Substitutions in a minibinder against a DUF6314 domain-containing protein

The target was a DUF6314 domain-containing protein from Rhodobacterales, of which the sequence shown may be a single domain.

Target sequence: MLTAGDFEGRWQLSRQIDDKLLGQAGTFDGTAELTGSGNTMHYREDGQIRIGDGQPMTATRRYRWTFTGEDVNVTFADGQPFHRFVPEGCVAGTEHPCGNDLYRVTYDFSAWPEWTAIWTVVGPRKDYTSRSRYCR

The site lay mainly on β-strands and included hydrophobic residues (I17, I49, I51, M57), aromatic residues (F82, Y103, Y128) and charged residues (D19, R61). Flanking loops contributed F76, D78 and R125. All structures were modeled, and every effect on binding should be read as a prediction rather than a measurement.

Starting binder sequence: QEVEEFEFEEKILKFLEEALEFADSKKKVTLRDPDNGGTFSFKFNDDGSFEISVTSNSEEVVVRFSPPYDLEELMKQIMSVRRYLPP

Backbone model:
Amino acid sequence: MLTAGDFEGRWQLSRQIDDKLLGQAGTFDGTAELTGSGNTMHYREDGQIRIGDGQPMTATRRYRWTFTGEDVNVTFADGQPFHRFVPEGCVAGTEHPCGNDLYRVTYDFSAWPEWTAIWTVVGPRKDYTSRSRYCR
Amino acid sequence: QEVEEFEFEEKILKFLEEALEFADSKKKVTLRDPDNGGTFSFKFNDDGSFEISVTSNSEEVVVRFSPPYDLEELMKQIMSVRRYLPP
Repeated sequence: MLTAGDFEGRWQLSRQIDDKLLGQAGTFDGTAELTGSGNTMHYREDGQIRIGDGQPMTATRRYRWTFTGEDVNVTFADGQPFHRFVPEGCVAGTEHPCGNDLYRVTYDFSAWPEWTAIWTVVGPRKDYTSRSRYCR
Repeated sequence: QEVEEFEFEEKILKFLEEALEFADSKKKVTLRDPDNGGTFSFKFNDDGSFEISVTSNSEEVVVRFSPPYDLEELMKQIMSVRRYLPP
């Protein structure tokens, strides 16, 4: 089981968005960083996102990761619950409903220190997958 | 939901049309997305560029454009950001 110390530091991050409903693709390239002390880490990513043929956009995303000894509890920056996952092997996180959309994630830590997160988002007007790869 | 979505898009379009017509480098508007809860801020920077910033609980996306502006491209980029912004 991976620990806060295993995740701590700076990661190269690439992401691919595949939108099945619109037939549109997107990319993100940047970095992620987990910082903090004890069992609480502040997750921050910074980079450039590009959707289709559009111009690059600057993007920042923040979460809080709490390592409980059994799993990782992820909250939004304002403390609202997001999801939980076990930091070991290939695992599904808990689902996150938001309005009429459902956010689901699978993490893969089996090739550590390379790891992935694959999000699927499905709703009345959404059907897309976001695949993230972390390395250092 | 369709009615609210059209109103939000129409407000953005109206702001962009007015801001571009008057070329007001200090014009700014902040709009809350009724569907996603995200907040869109649109402004002209001091260097003459146009900035769109979108914030939610955990994400901020910033897009900058320089003159000349393409209204259709601006709307396309805004709608793309809105679509993929997490809750």

The 87-residue binder met the target chiefly through strand 4, helix 2 and its C-terminal tail. Each design was made from, and compared with, the current lead, initially this starting sequence. Substitutions always refer to the binder.

Design 1. E2N/V81G was predicted to destabilize the complex. V81 in helix 2 had packed against target M57, whereas glycine hardly reached it. Position 2, in the N-terminal loop, went from no stable contact to a marginal one with target R125. Lost hydrophobic packing and the low helix propensity of glycine were the likelier causes, although V81G was not tested alone.

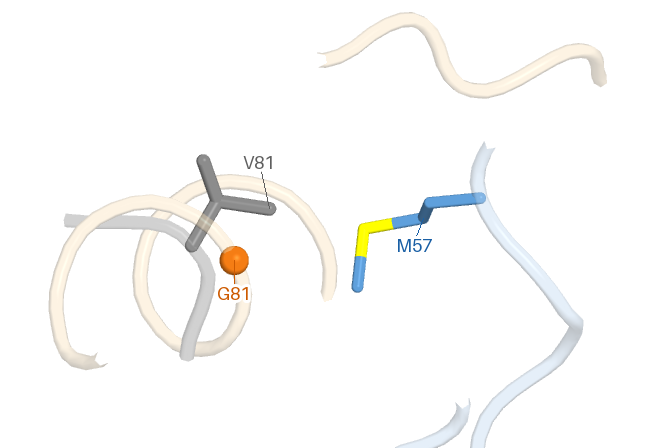
V81G beside target M57, with the old side chain in gray, the new one in orange and target residues in blue. Dashes in these pictures mark polar contacts in a single prediction; the text counts only contacts that most of the models share.

Design 2. With E60S/F65H, predicted binding was essentially unchanged. In strand 4, S60 kept the backbone hydrogen bonding that E60 had made with target T60, an interaction that needs no particular side chain. H65 replaced the packing of F65 on target Q55 with a hydrogen bond to the same residue, apparently an even exchange.

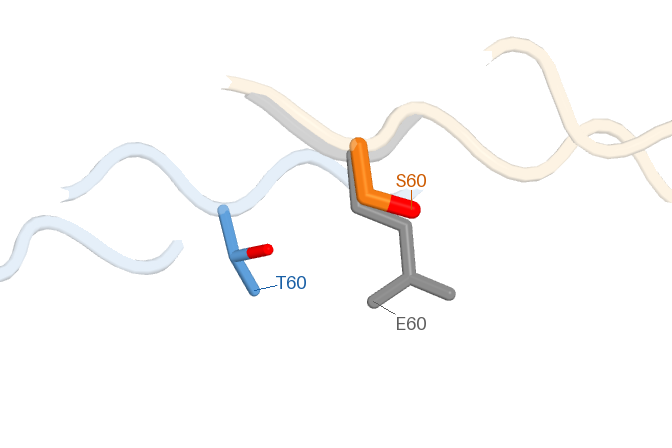
E60S with target T60.

Design 3. R64Y/P87F came out about level in the prediction. R64 in strand 4 had made a backbone hydrogen bond to target Q55; Y64 instead paired with the backbone of target T58 and packed against it. The terminal P87 had rested on target F76, H96, C98 and Y103, but the larger phenylalanine only grazed the first three. Gains along the strand may have offset the looser tail.

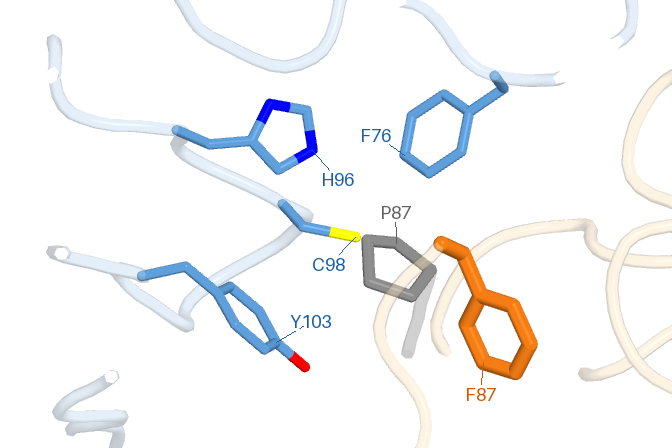
P87F with target F76, H96, C98 and Y103.

Design 4. The predicted effect of E59I/V62I was neutral. Isoleucine at loop position 59 still packed on target R61 but could not form the salt bridge made by glutamate, suggesting that this ion pair contributed little. I62, like V62, paired with target T58 through its backbone.

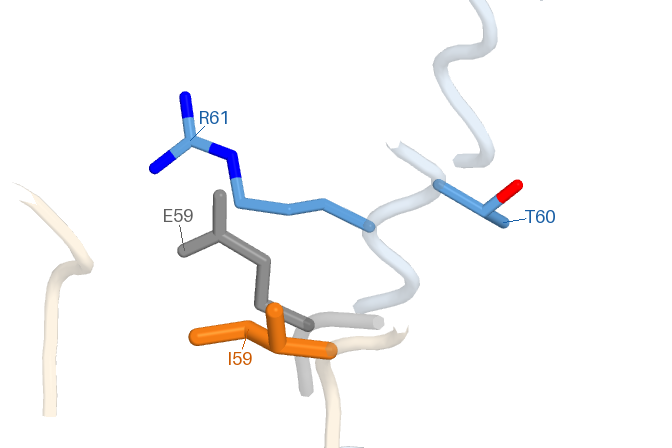
E59I with target T60 and R61.

Design 5. L85V/P87N was predicted to bind about as well as the current lead. Position 85, at the end of helix 2, only brushed target Y103 with either side chain. N87 gave up much of the proline's aromatic packing, but stayed against target C98 and made a backbone hydrogen bond to target H96. In this background the tail appeared tolerant of change.

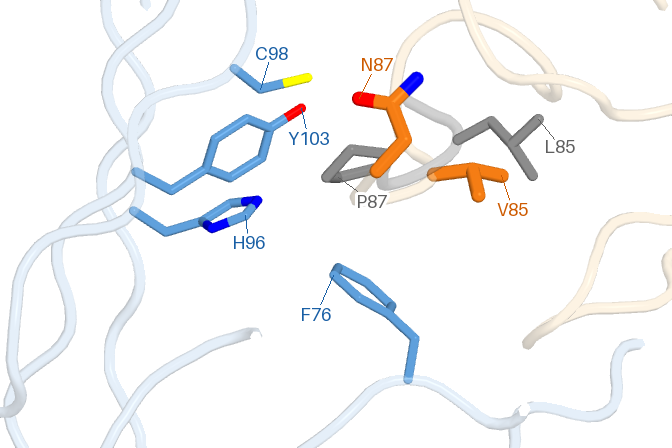
P87N and L85V with target F76, H96, C98 and Y103.

Design 6. Q1T/V63A left predicted binding about the same. The N-terminal threonine lost the hydrogen bond from Q1 to target R125. In strand 4, alanine retained the packing of V63 on target M57 but no longer reached Q55. A small side chain thus seemed sufficient at position 63.

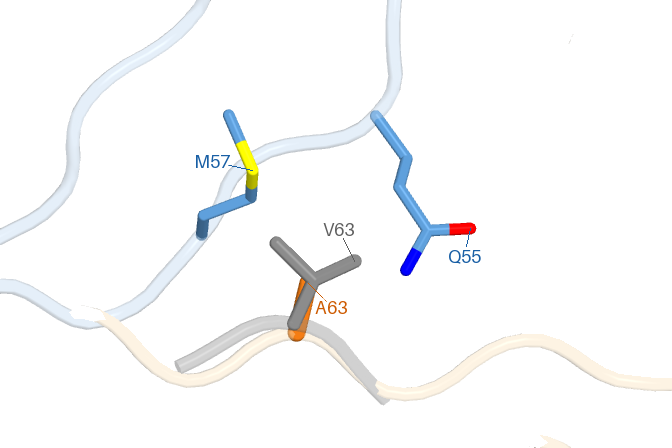
V63A with target Q55 and M57.

Design 7. S58E/R64E came out behind in the prediction. S58, in the loop before strand 4, had paired with the backbone of target R62 and packed on target Y63. E58 lay instead against target A77 and D78, bringing like charges together. E64 lost the backbone hydrogen bond to target Q55 and only grazed P56. Charge repulsion and weaker strand contacts were both plausible causes and could not be separated.

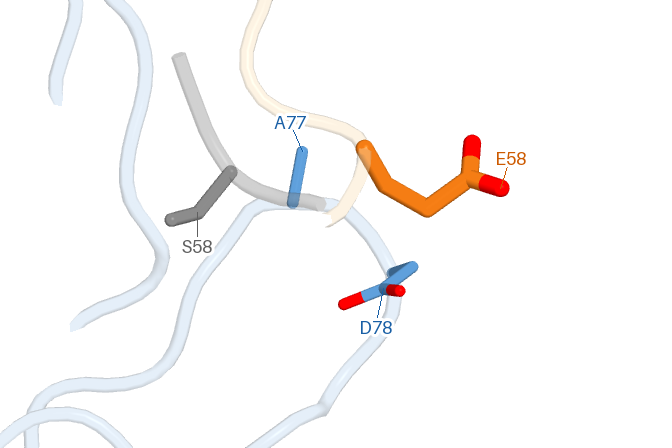
S58E with target A77 and D78, the old binder being superposed on the new pose.

Design 8. Q77A/R83E was predicted to destabilize the complex strongly. Both positions lie in helix 2. R83 had formed a salt bridge with target D19 and a hydrogen bond to the backbone of target R125. E83 still packed on target L22 but placed a negative charge beside D19, probably turning attraction into repulsion. A77 also lost the packing of Q77 on target G54 and its hydrogen bond to the Q55 backbone.

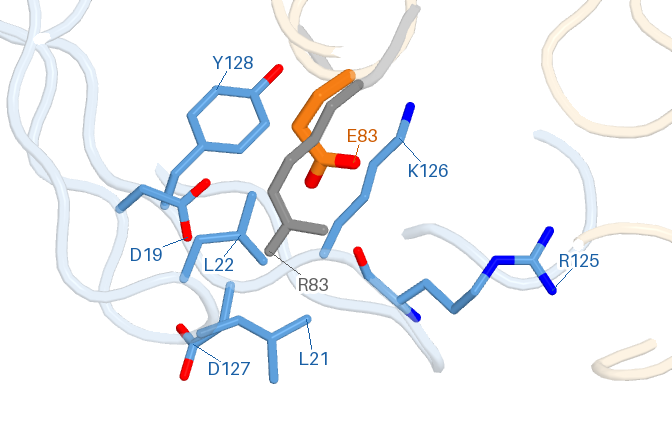
R83E with target D19, L21, L22 and R125 to Y128.

Design 9. For V62S/Q77S, predicted binding was essentially unchanged. S62 preserved the backbone pairing with target T58. S77, like alanine before it, lost the contacts with target G54 and Q55 and made only marginal contact with M57. Their apparent dispensability pointed to R83E as the main liability in design 8.

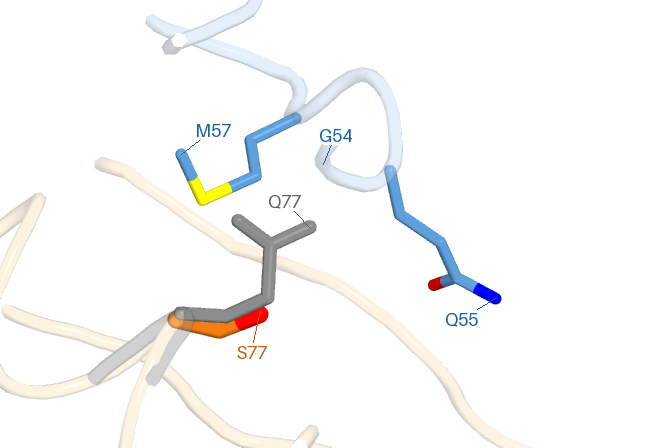
Q77S with target G54, Q55 and M57.

Design 10. Predicted binding was greatly reduced by E5Y/Y84K. Y84 in helix 2 had packed on target I17, D19, I51 and Y128 while hydrogen bonding to D19 and Q24. Lysine still reached I17 and I51 and made a backbone hydrogen bond to Y128, but the bonds to D19 and Q24 disappeared, as did the neighboring salt bridge from binder R83. In helix 1, Y5 replaced a salt bridge to target R125 with packing. Loss of the tyrosine, whose ring and hydroxyl suit this partly hydrophobic, partly polar patch, was probably the larger cost.

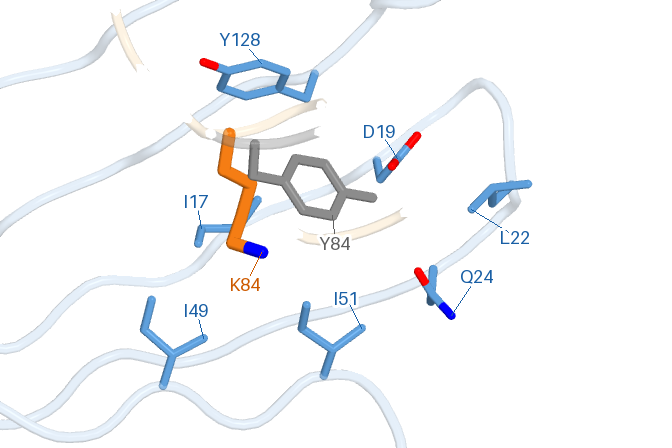
Y84K with target I17, D19, L22, Q24, I49, I51 and Y128.

Design 11. Q1W/S58D was predicted to stabilize the complex and became the current lead. W1 packed against target R125, to which Q1 had hydrogen bonded; an indole ring can lie favorably along an arginine. D58 gave up the contacts of serine with target R62 and Y63 and only grazed A77. The surrounding segment rearranged, so that binder E60 paired with the backbone of target R62 and packed on F76, while binder S56 hydrogen bonded to target D78. The gain may have come from this repositioning or from the tryptophan.

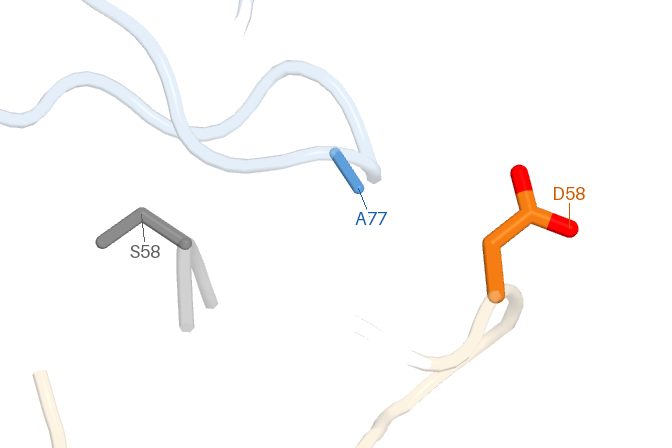
S58D with target A77, the old binder being superposed on the new pose.

Design 12. The predicted effect of D35T/R83Q was strongly negative. In the current lead, loop residue D35 formed a salt bridge with target R125, which threonine reduced to packing. Q83 kept contact with target L22 and the R125 backbone, but lost K126 and Y128 and offered D19 only a neutral hydrogen bond. Both substitutions removed an ion pair, so either or both could have been responsible.

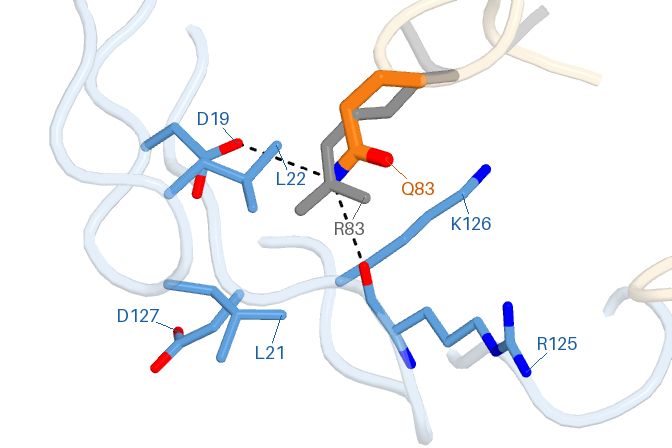
R83Q with target D19, L21, L22 and R125 to D127.

Design 13. Q77N/R83Y was predicted to bind much worse. Y83 engaged only target K126, abandoning D19, L22, R125 and Y128. N77 still packed on target M57 but lost the hydrogen bond to the Q55 backbone, and binder E60 lost its contacts with target R62 and F76. As serine had been tolerated at position 77, the result added to the case for arginine at position 83.

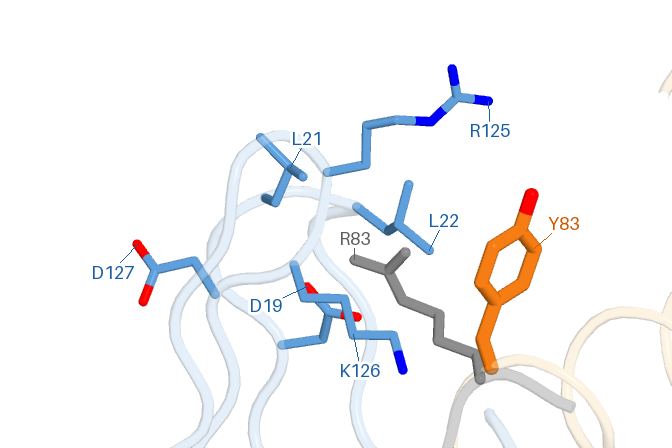
R83Y with target D19, L21, L22 and R125 to D127.

Design 14. S56Y/S80V came out far behind in the prediction. At loop position 56, tyrosine traded the hydrogen bond to target D78 for packing on F76 and C98, and binder E60 lost its hold on target R62 and F76. In helix 2, V80 added target M57 to the I51 contact made by serine. The extra hydrophobic contacts did not explain the decline; the bulkier residues may have displaced the strand, and valine is a relatively poor helix former.

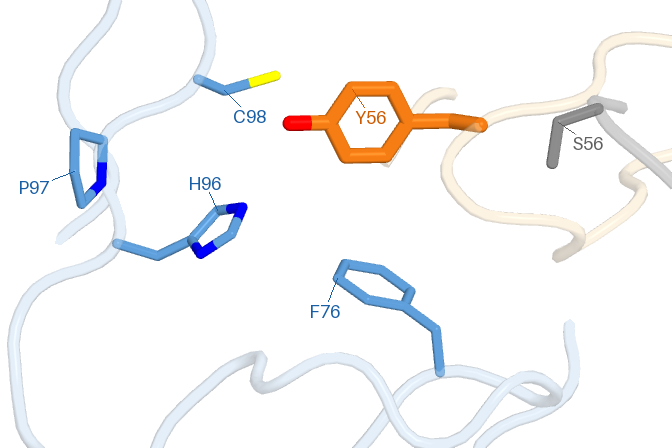
S56Y with target F76, H96, P97 and C98, the old binder being superposed on the new pose.

Design 15. Predicted binding was improved by E2N/E60Q, which became the current lead. Neither residue at position 2 made a stable target contact. E60 had paired with target R62 and packed on F76, but sat close to the like-charged target D78. Neutral Q60 only brushed target T60, R61, R62 and A77, and binder S56 lost its hydrogen bond to D78. Since contacts were lost rather than gained, relief of repulsion was a plausible explanation. The neutral E60S in design 2 had been tested before position 60 moved near D78.

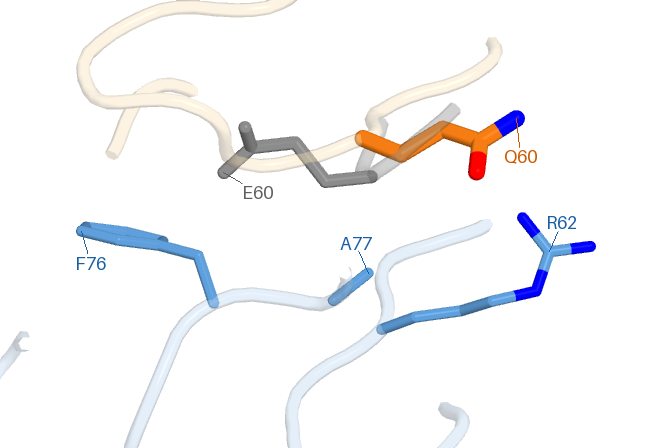
E60Q with target R62, F76 and A77.

Design 16. V61I/V63F was predicted to destabilize the complex substantially. In strand 4, I61 packed on target R61 as valine had, while F63 added target I49 to the existing M57 and A59 contacts. However, backbone hydrogen bonds from binder R83, L85 and P86 to target Y128, R61 and Y103, respectively, were lost. The phenyl ring may have crowded the end of helix 2 out of place, consistent with the earlier tolerance of the smaller alanine.

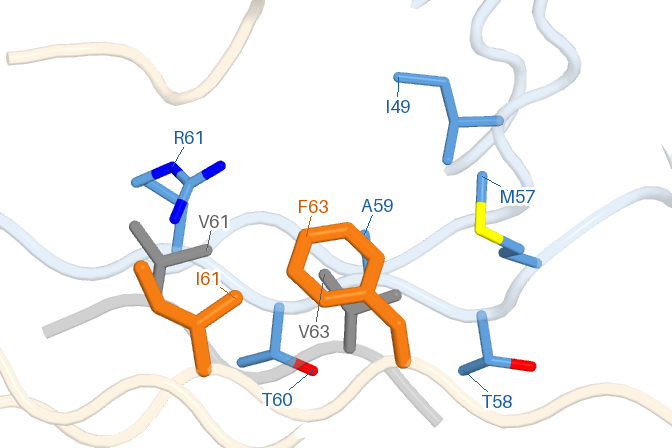
V63F and V61I with target I49 and M57 to R61.

Design 17. With I78M/P87Q, predicted binding was sharply reduced. Position 78 in helix 2 made no stable target contact before or after. In the current lead, P87 nestled among target F76, F82, H96 and Y103, with a backbone hydrogen bond to Y63. Q87 made only a backbone hydrogen bond to H96 and packed on C98, although binder P86 took over some aromatic contacts. Phenylalanine and asparagine had been tolerated in the starting background, so the proline may have mattered more once it was seated this way. Alternatively, M78 may have disturbed the binder's own packing.

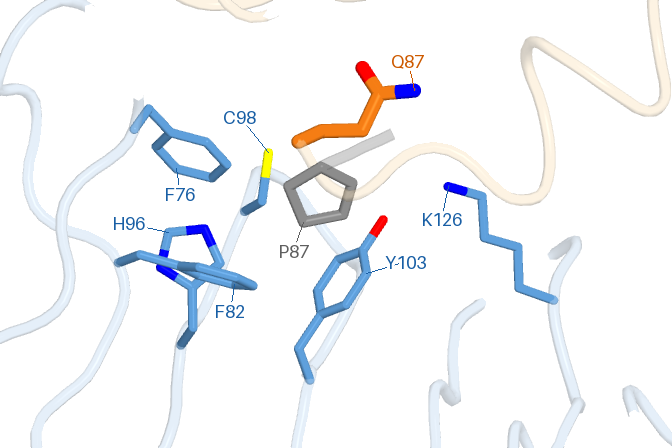
P87Q with target F76, F82, H96, C98, Y103 and K126.

The best design overall was design 15, carrying Q1W/E2N/S58D/E60Q. It was predicted to bind better than the starting sequence, and its interface was modeled with confidence.

Final binder sequence: WNVEEFEFEEKILKFLEEALEFADSKKKVTLRDPDNGGTFSFKFNDDGSFEISVTSNDEQVVVRFSPPYDLEELMKQIMSVRRYLPP

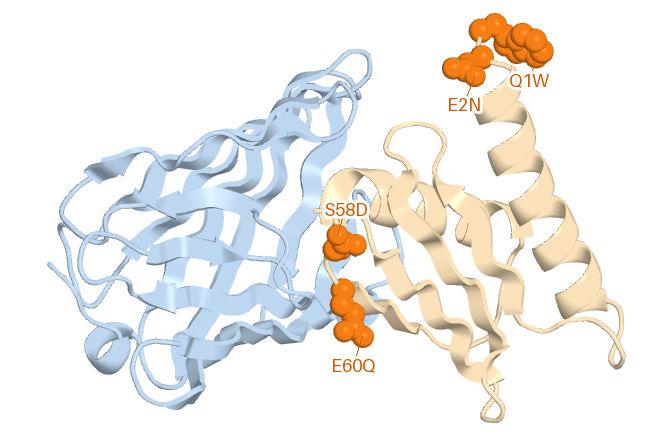
The final complex, with the target in pale blue, the binder in pale orange and side chains that differ from the start as orange spheres.

The predictions favored an interface anchored by helix 2, with arginine at binder position 83 to pair with target D19 and tyrosine at 84 to cover target I17, I51 and Y128 while hydrogen bonding to D19 and Q24. Every design replacing either residue fell far behind, although each carried a second substitution. The favored arrangement also retained a small residue at 80 against target I51, valine at 81 against M57, aspartate at 35 opposite R125 and proline at 87 among the target's aromatic residues.

Strand 4 paired with the target through its backbone, finally joining binder V62 to target T60 and binder R64 to target T58, a shift of two residues from the start. In the starting arrangement, positions 59, 62, 65 and 77 accepted other side chains, while position 63 appeared best kept small and hydrophobic. The predictions argued against glycine at 81, added bulk at 56, 63 or 80, and acidic side chains placed close to target D19 or D78.